A tryptophan sits just ahead of the Cys-Pro-Pro-Cys motif of this target, a thioredoxin domain-containing protein from hard ticks (Ixodidae), shown here in what may be just one of its domains. The starting design was a 66-residue minibinder. All structures and binding effects described here came from computation rather than experiment.

Target sequence: MDLFRGKTLLKKDGTTMSADGALRNKRLICIYFAAQWCPPCRVFTPLLARAYRKAKDEGLPIEVVFVSSDRNVNDMTAYVKSDHEDWPSLPYGDALQAGLRARYKVAGIPTLVVVKADGALVSANGRPDVQTKGSRAFKDWLSCI

Starting design: DMSGLTPINQKTFLEVQELFKDVVDKDPKAKKELDNVRDYLRENPGADPKEVIMVARLYLKKNYGQ

Co-folded model of the target and the binder:
Amino acid sequence: MDLFRGKTLLKKDGTTMSADGALRNKRLICIYFAAQWCPPCRVFTPLLARAYRKAKDEGLPIEVVFVSSDRNVNDMTAYVKSDHEDWPSLPYGDALQAGLRARYKVAGIPTLVVVKADGALVSANGRPDVQTKGSRAFKDWLSCI
Amino acid sequence: DMSGLTPINQKTFLEVQELFKDVVDKDPKAKKELDNVRDYLRENPGADPKEVIMVARLYLKKNYGQ
Repeated sequence: MDLFRGKTLLKKDGTTMSADGALRNKRLICIYFAAQWCPPCRVFTPLLARAYRKAKDEGLPIEVVFVSSDRNVNDMTAYVKSDHEDWPSLPYGDALQAGLRARYKVAGIPTLVVVKADGALVSANGRPDVQTKGSRAFKDWLSCI
Repeated sequence: DMSGLTPINQKTFLEVQELFKDVVDKDPKAKKELDNVRDYLRENPGADPKEVIMVARLYLKKNYGQ
């Protein structure tokens, strides 16, 4: 996975894992840009969490990677602990955040960018599909790749 | 304080402020949420007023039964 090559990702439980290990054998990577202070994010995160849990329980080859727009690391940590599923996060302050926002033209939050394992764009706007379809959104994206 | 808001976002914020009027002076968490709405609107000039208002109503219903 070239996007996160050489990166260490944070797990929900506070431990770390290599991005290569976290993303190996995943066909679909969903990059989730959000923050705890963001009112629409607090509505969308639970919907994404339910959809993600169903998709993972079904064994779909997908992963979500959270990229924080929180104002400090403590707010990011509280948000992940309280509201997120067990998807990994990019460490707070990692320079890759700006690179990902630029590459995928991310203007605001919440934004869900859906890519193939090699970083090729599947959808720049995954949020509406998750809101409408729940976990079926992942199946539909997988059927198109 | 409305500084940094587009005219549309000022109108949106005033509407959310009215929704919060019964709780904002009673609960610091409500004041913090209202500040977060203003911050969001400052960072998102193209924010959808209906979405922002809907999210605010859901917050109030969940946290205060309104």

At the start, the binder's Asn36 and Glu43 lay against the target's Trp37. The binder's Tyr40 covered target residues Cys38, Pro39 and Pro40, and its Val55 met both prolines and Val43. Around this patch, the binder's Glu33, Asp39 and Glu51 formed salt bridges with the target's Arg42, Arg71 and Arg127, respectively. Each variant carried one edit to the binder and was compared with the running best, initially the starting design.

## Aspartate at 51

With aspartate in place of Glu51, in the third helix, predicted binding was reduced. The shorter acid kept the salt bridge to the target's Arg127 but no longer rested on its Pro40. Although the binder's Tyr40 gained a backbone hydrogen bond to target Ile109, glutamate's extra reach apparently mattered more. Glu51 stayed.

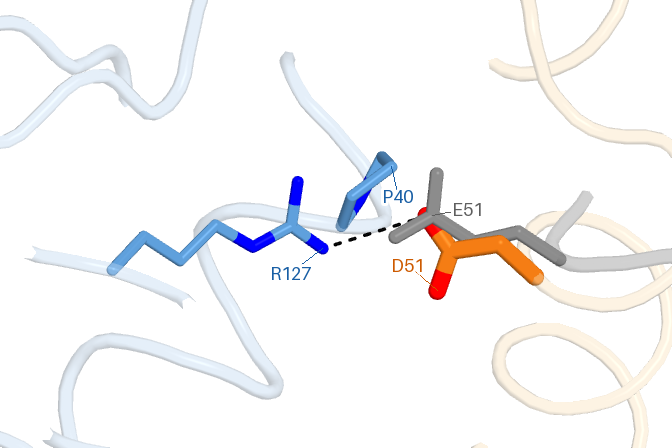
Aspartate (orange) in place of Glu51 (gray), with the target's Pro40 and Arg127 (blue). Only one of the repeated predictions is pictured each time, with dashes for its possible hydrogen bonds; the text follows the consensus of the predictions, so the two can differ.

## Lysine at 35

Lysine in place of Asp35, in the second helix, left predicted binding essentially unchanged. The aspartate had no lasting contact with the target. The lysine brought a positive charge near the target's Arg71, a potential repulsion that carried no evident cost. The edit was not kept.

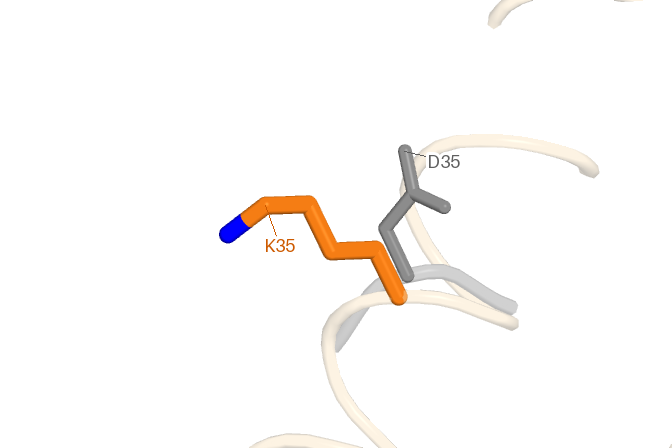
Lysine in place of Asp35, with no target residue near enough to be drawn.

## Leucine at 33

Leucine in place of Glu33, in the second helix, reduced predicted binding. The glutamate had paired with the target's Arg42, which an uncharged side chain cannot do. The modelled placement of this variant was uncertain, so the lost salt bridge is only a plausible explanation. Glu33 was retained.

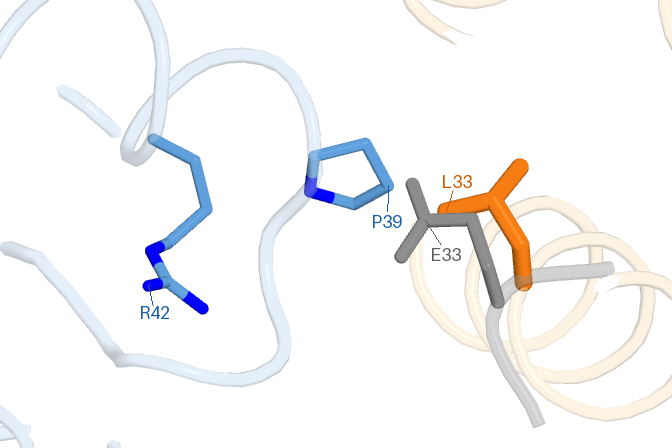
Leucine in place of Glu33, with the target's Pro39 and Arg42.

## Valine at 51

Predicted binding was reduced with valine in place of Glu51. Short and nonpolar, valine kept neither the salt bridge to the target's Arg127 nor the contact with its Pro40. Taken with the aspartate variant, this suggested that the position needed both charge and length. The starting design remained the running best.

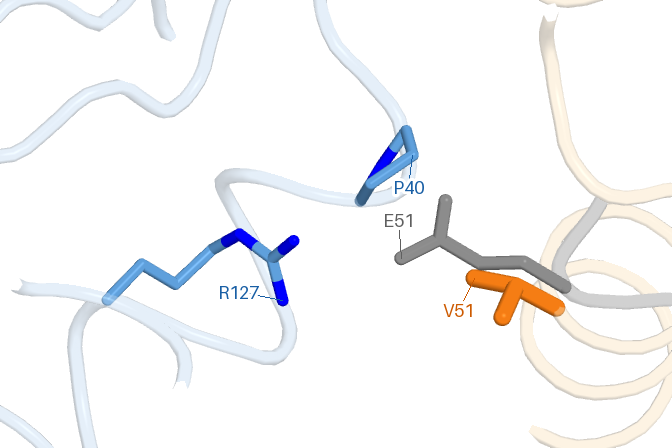
Valine in place of Glu51, with the target's Pro40 and Arg127.

## Phenylalanine at 37

Phenylalanine in place of Val37, in the second helix, improved predicted binding. Valine had only grazed the target's Pro39, whereas the aromatic ring settled against it, a common pairing with proline. The binder's Asn36 also reached Pro39, and its Asp39 met the target's Trp37. The larger side chain probably filled an underused space, and this variant became the running best.

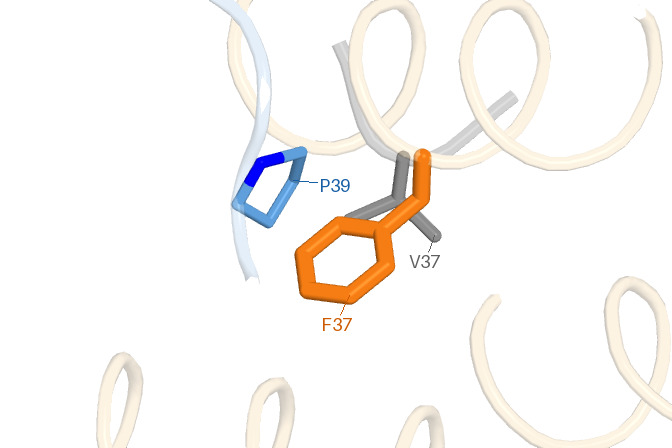
Phenylalanine in place of Val37, with the target's Pro39.

## Methionine at 5

With methionine in place of Leu5, in a loop near the binder's N-terminus, predicted binding was improved. Neither side chain touched the target consistently. The binder's Tyr40 gained a hydrogen bond to the backbone of target Ile109, so the effect may have been indirect. Met5 was carried forward alongside Phe37.

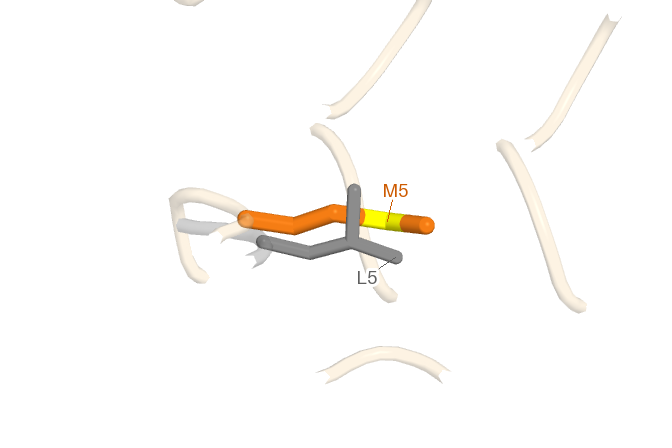
Methionine in place of Leu5, with no target residue close enough to show.

## Lysine at 18

Lysine in place of Glu18, in the first helix, made no clear difference to predicted binding. Neither residue engaged the target, which probably explains why reversing the charge mattered so little. The running best kept Glu18.

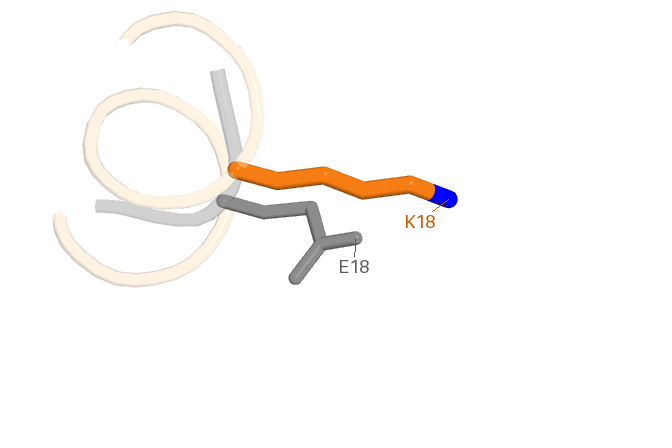
Lysine in place of Glu18, with no target residue within drawing range.

## Leucine at 37

Leucine in place of Phe37 reduced predicted binding. It still lay against the target's Pro39, but the binder's Asp39 lost contact with the target's Trp37. A branched aliphatic group seemed a poorer match for the proline than a broad, flat ring. Phe37 stayed.

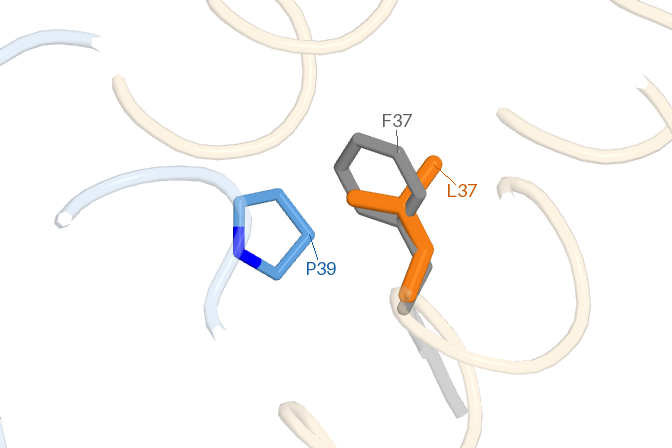
Leucine in place of Phe37, with the target's Pro39.

## Asparagine at 39

Predicted binding was reduced by asparagine in place of Asp39, in the second helix. The amide still touched the target's Arg71, but the salt bridge was gone, as was the contact with the target's Trp37. Because the two side chains are similar in size, the missing charge was the likely cause. The edit was dropped.

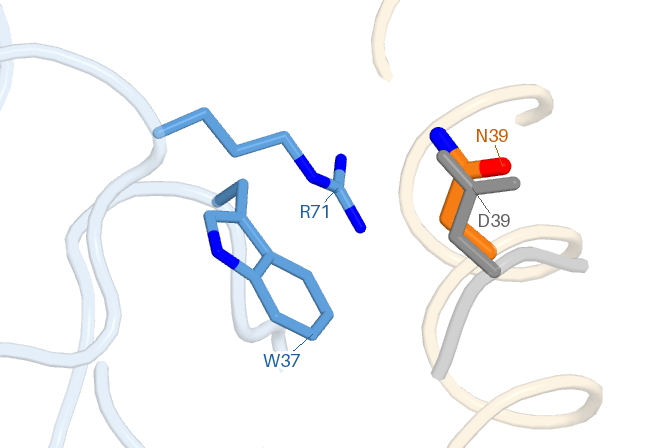
Asparagine in place of Asp39, with the target's Trp37 and Arg71.

## Isoleucine at 39

With isoleucine in place of Asp39, predicted binding was reduced. Isoleucine kept contact with the target's Trp37 but could not pair with its Arg71, and the binder's Glu43 came away from that tryptophan. Both replacements at this position thus pointed to the value of an acid, and Asp39 remained.

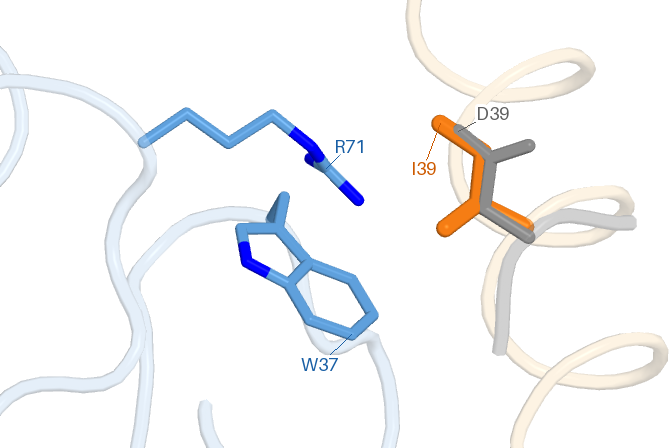
Isoleucine in place of Asp39, with the target's Trp37 and Arg71.

## Methionine at 33

Methionine in place of Glu33 reduced predicted binding. It traded the salt bridge with the target's Arg42 for a nonpolar contact with its Pro39, while the binder's Asp39 lost touch with the target's Trp37. The new contact apparently could not make up for the charge pair, consistent with the leucine result. Glu33 stayed.

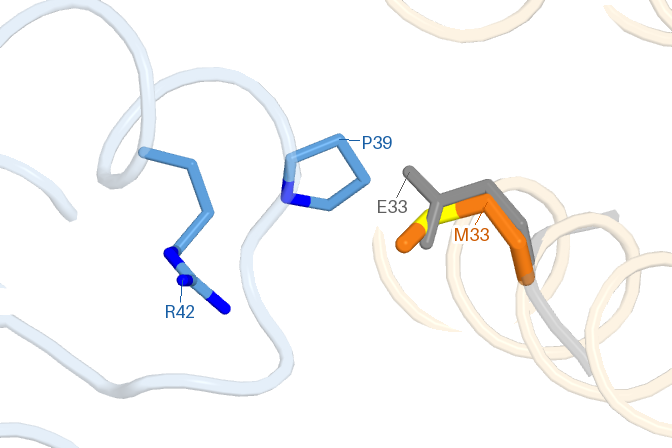
Methionine in place of Glu33, with the target's Pro39 and Arg42.

## Phenylalanine at 9

Predicted binding was improved with phenylalanine in place of Asn9, in the first helix. Neither residue had a stable target contact, and the binder's Asp39 even lost its contact with the target's Trp37, so the contacts did not explain the gain. Phe9 joined Met5 and Phe37 in the running best.

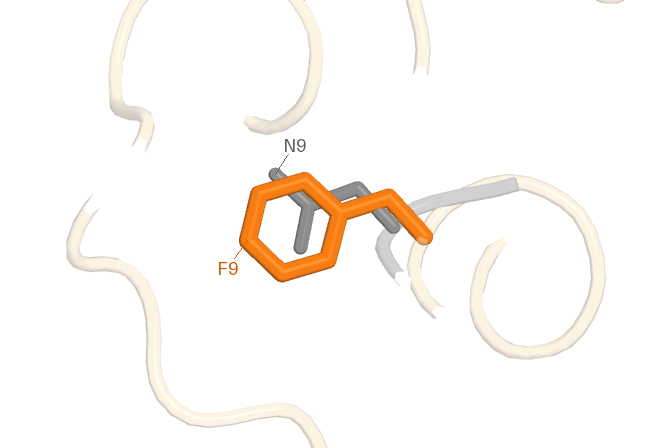
Phenylalanine in place of Asn9, with no target residue near enough to appear.

## Phenylalanine at 55

With phenylalanine in place of Val55, in the third helix, predicted binding was sharply reduced. Valine had fitted against the target's Pro39, Pro40 and Val43, while the ring kept only the last two. It was probably too bulky for this spot, where it may have held the helix away from the target. Val55 was retained.

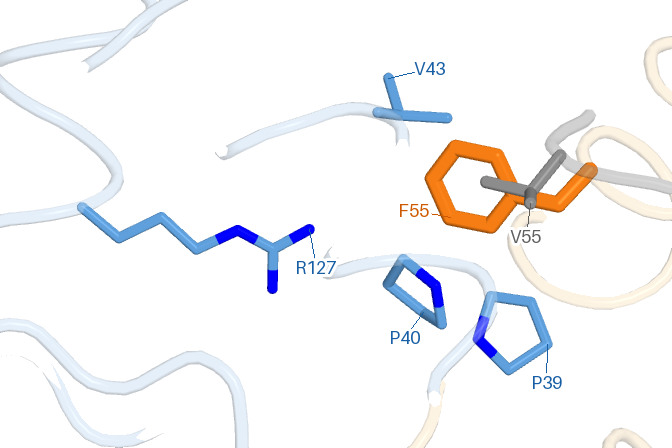
Phenylalanine in place of Val55, with the target's Pro39, Pro40, Val43 and Arg127.

## Alanine at 8

Alanine in place of Ile8, in the first helix, left predicted binding about the same. Neither side chain made a persistent target contact, so trimming it seemed to remove nothing the interface used. The edit was not carried forward.

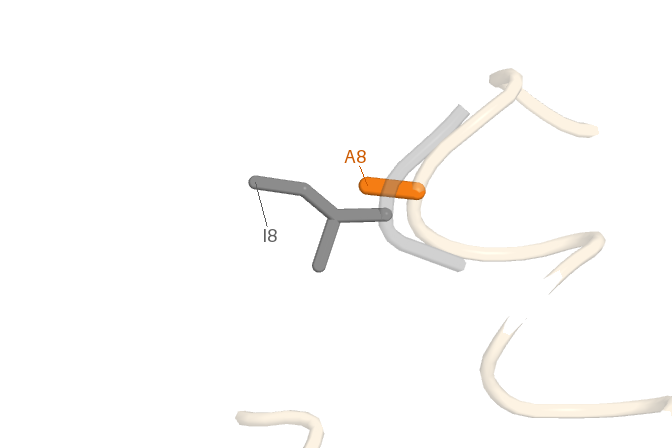
Alanine in place of Ile8, with no target residue close enough to be drawn.

## Tryptophan at 37

Tryptophan in place of Phe37 improved predicted binding. Its larger ring system spanned the target's Pro39 and Pro40, where phenylalanine had covered only Pro39. The binder's Tyr40 gave up Pro39, but its Asn36 gained a hydrogen bond to the backbone of the target's Trp37, and its Asp39 regained contact with that residue. Broad aromatic coverage of the prolines seemed the best fit for all the results at this position. This variant became the running best.

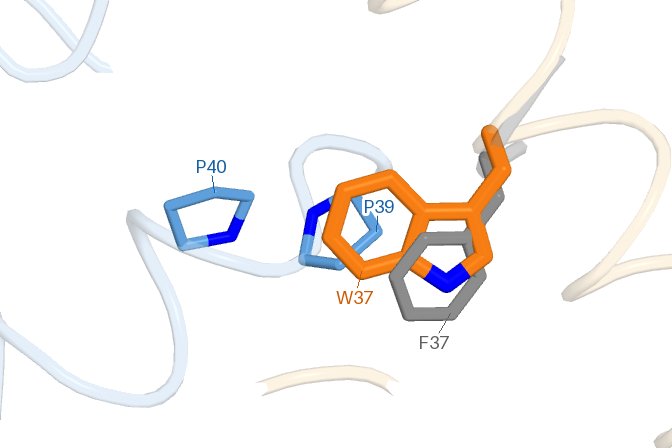
Tryptophan in place of Phe37, with the target's Pro39 and Pro40.

## Valine at 45

Valine in place of Pro45, in the loop after the second helix, reduced predicted binding. Both residues merely brushed the target's Ala107, so the contacts offered no explanation. Proline's rigidity may have helped shape the loop, and Pro45 was kept.

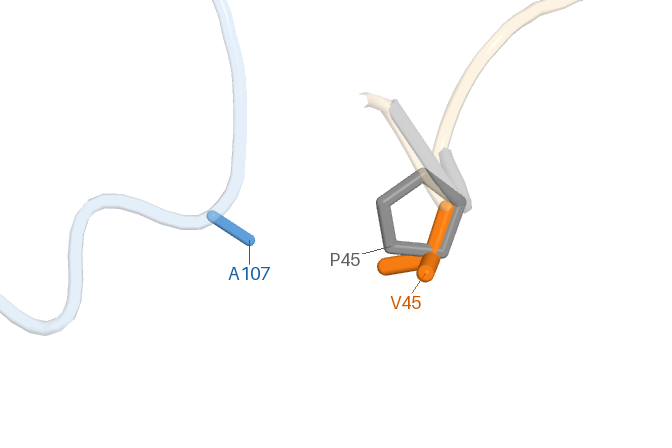
Valine in place of Pro45, with the target's Ala107.

## The best design and what the target favors

The best design overall carried methionine in place of Leu5, phenylalanine in place of Asn9 and tryptophan in place of Val37. Its predicted binding was greatly improved over the start, and its interface was modelled with confidence.

Final design: DMSGMTPIFQKTFLEVQELFKDVVDKDPKAKKELDNWRDYLRENPGADPKEVIMVARLYLKKNYGQ

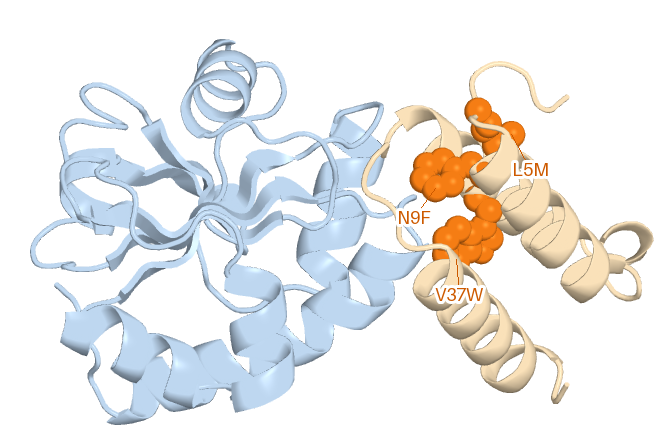
The final complex, with the target in pale blue, the binder in pale orange and the side chains that differ from the start as orange spheres.

At the center of the site, the predictions favored covering the target's Pro39 and Pro40 with a large aromatic residue at binder position 37, ideally tryptophan, while keeping a compact valine at 55 against the target's Pro39 and Val43. The binder's Asn36, Asp39, Tyr40 and Glu43 gathered around the target's Trp37. Hydrogen bonds ran from Asn36 to that tryptophan's backbone, and from the binder's Tyr40 and Asn44 to the backbone of target Ile109. Of these residues, only Asp39 was tested by an edit.

At the rim, the predictions favored an acid for each target arginine: Glu33 for Arg42, Asp39 for Arg71 and Glu51 for Arg127. They also favored the binder's Met5, Phe9 and Pro45, for reasons that were less clear. They argued against neutralizing any of the three acids, shortening Glu51, using a smaller aliphatic residue at 37 or putting a bulky ring at 55.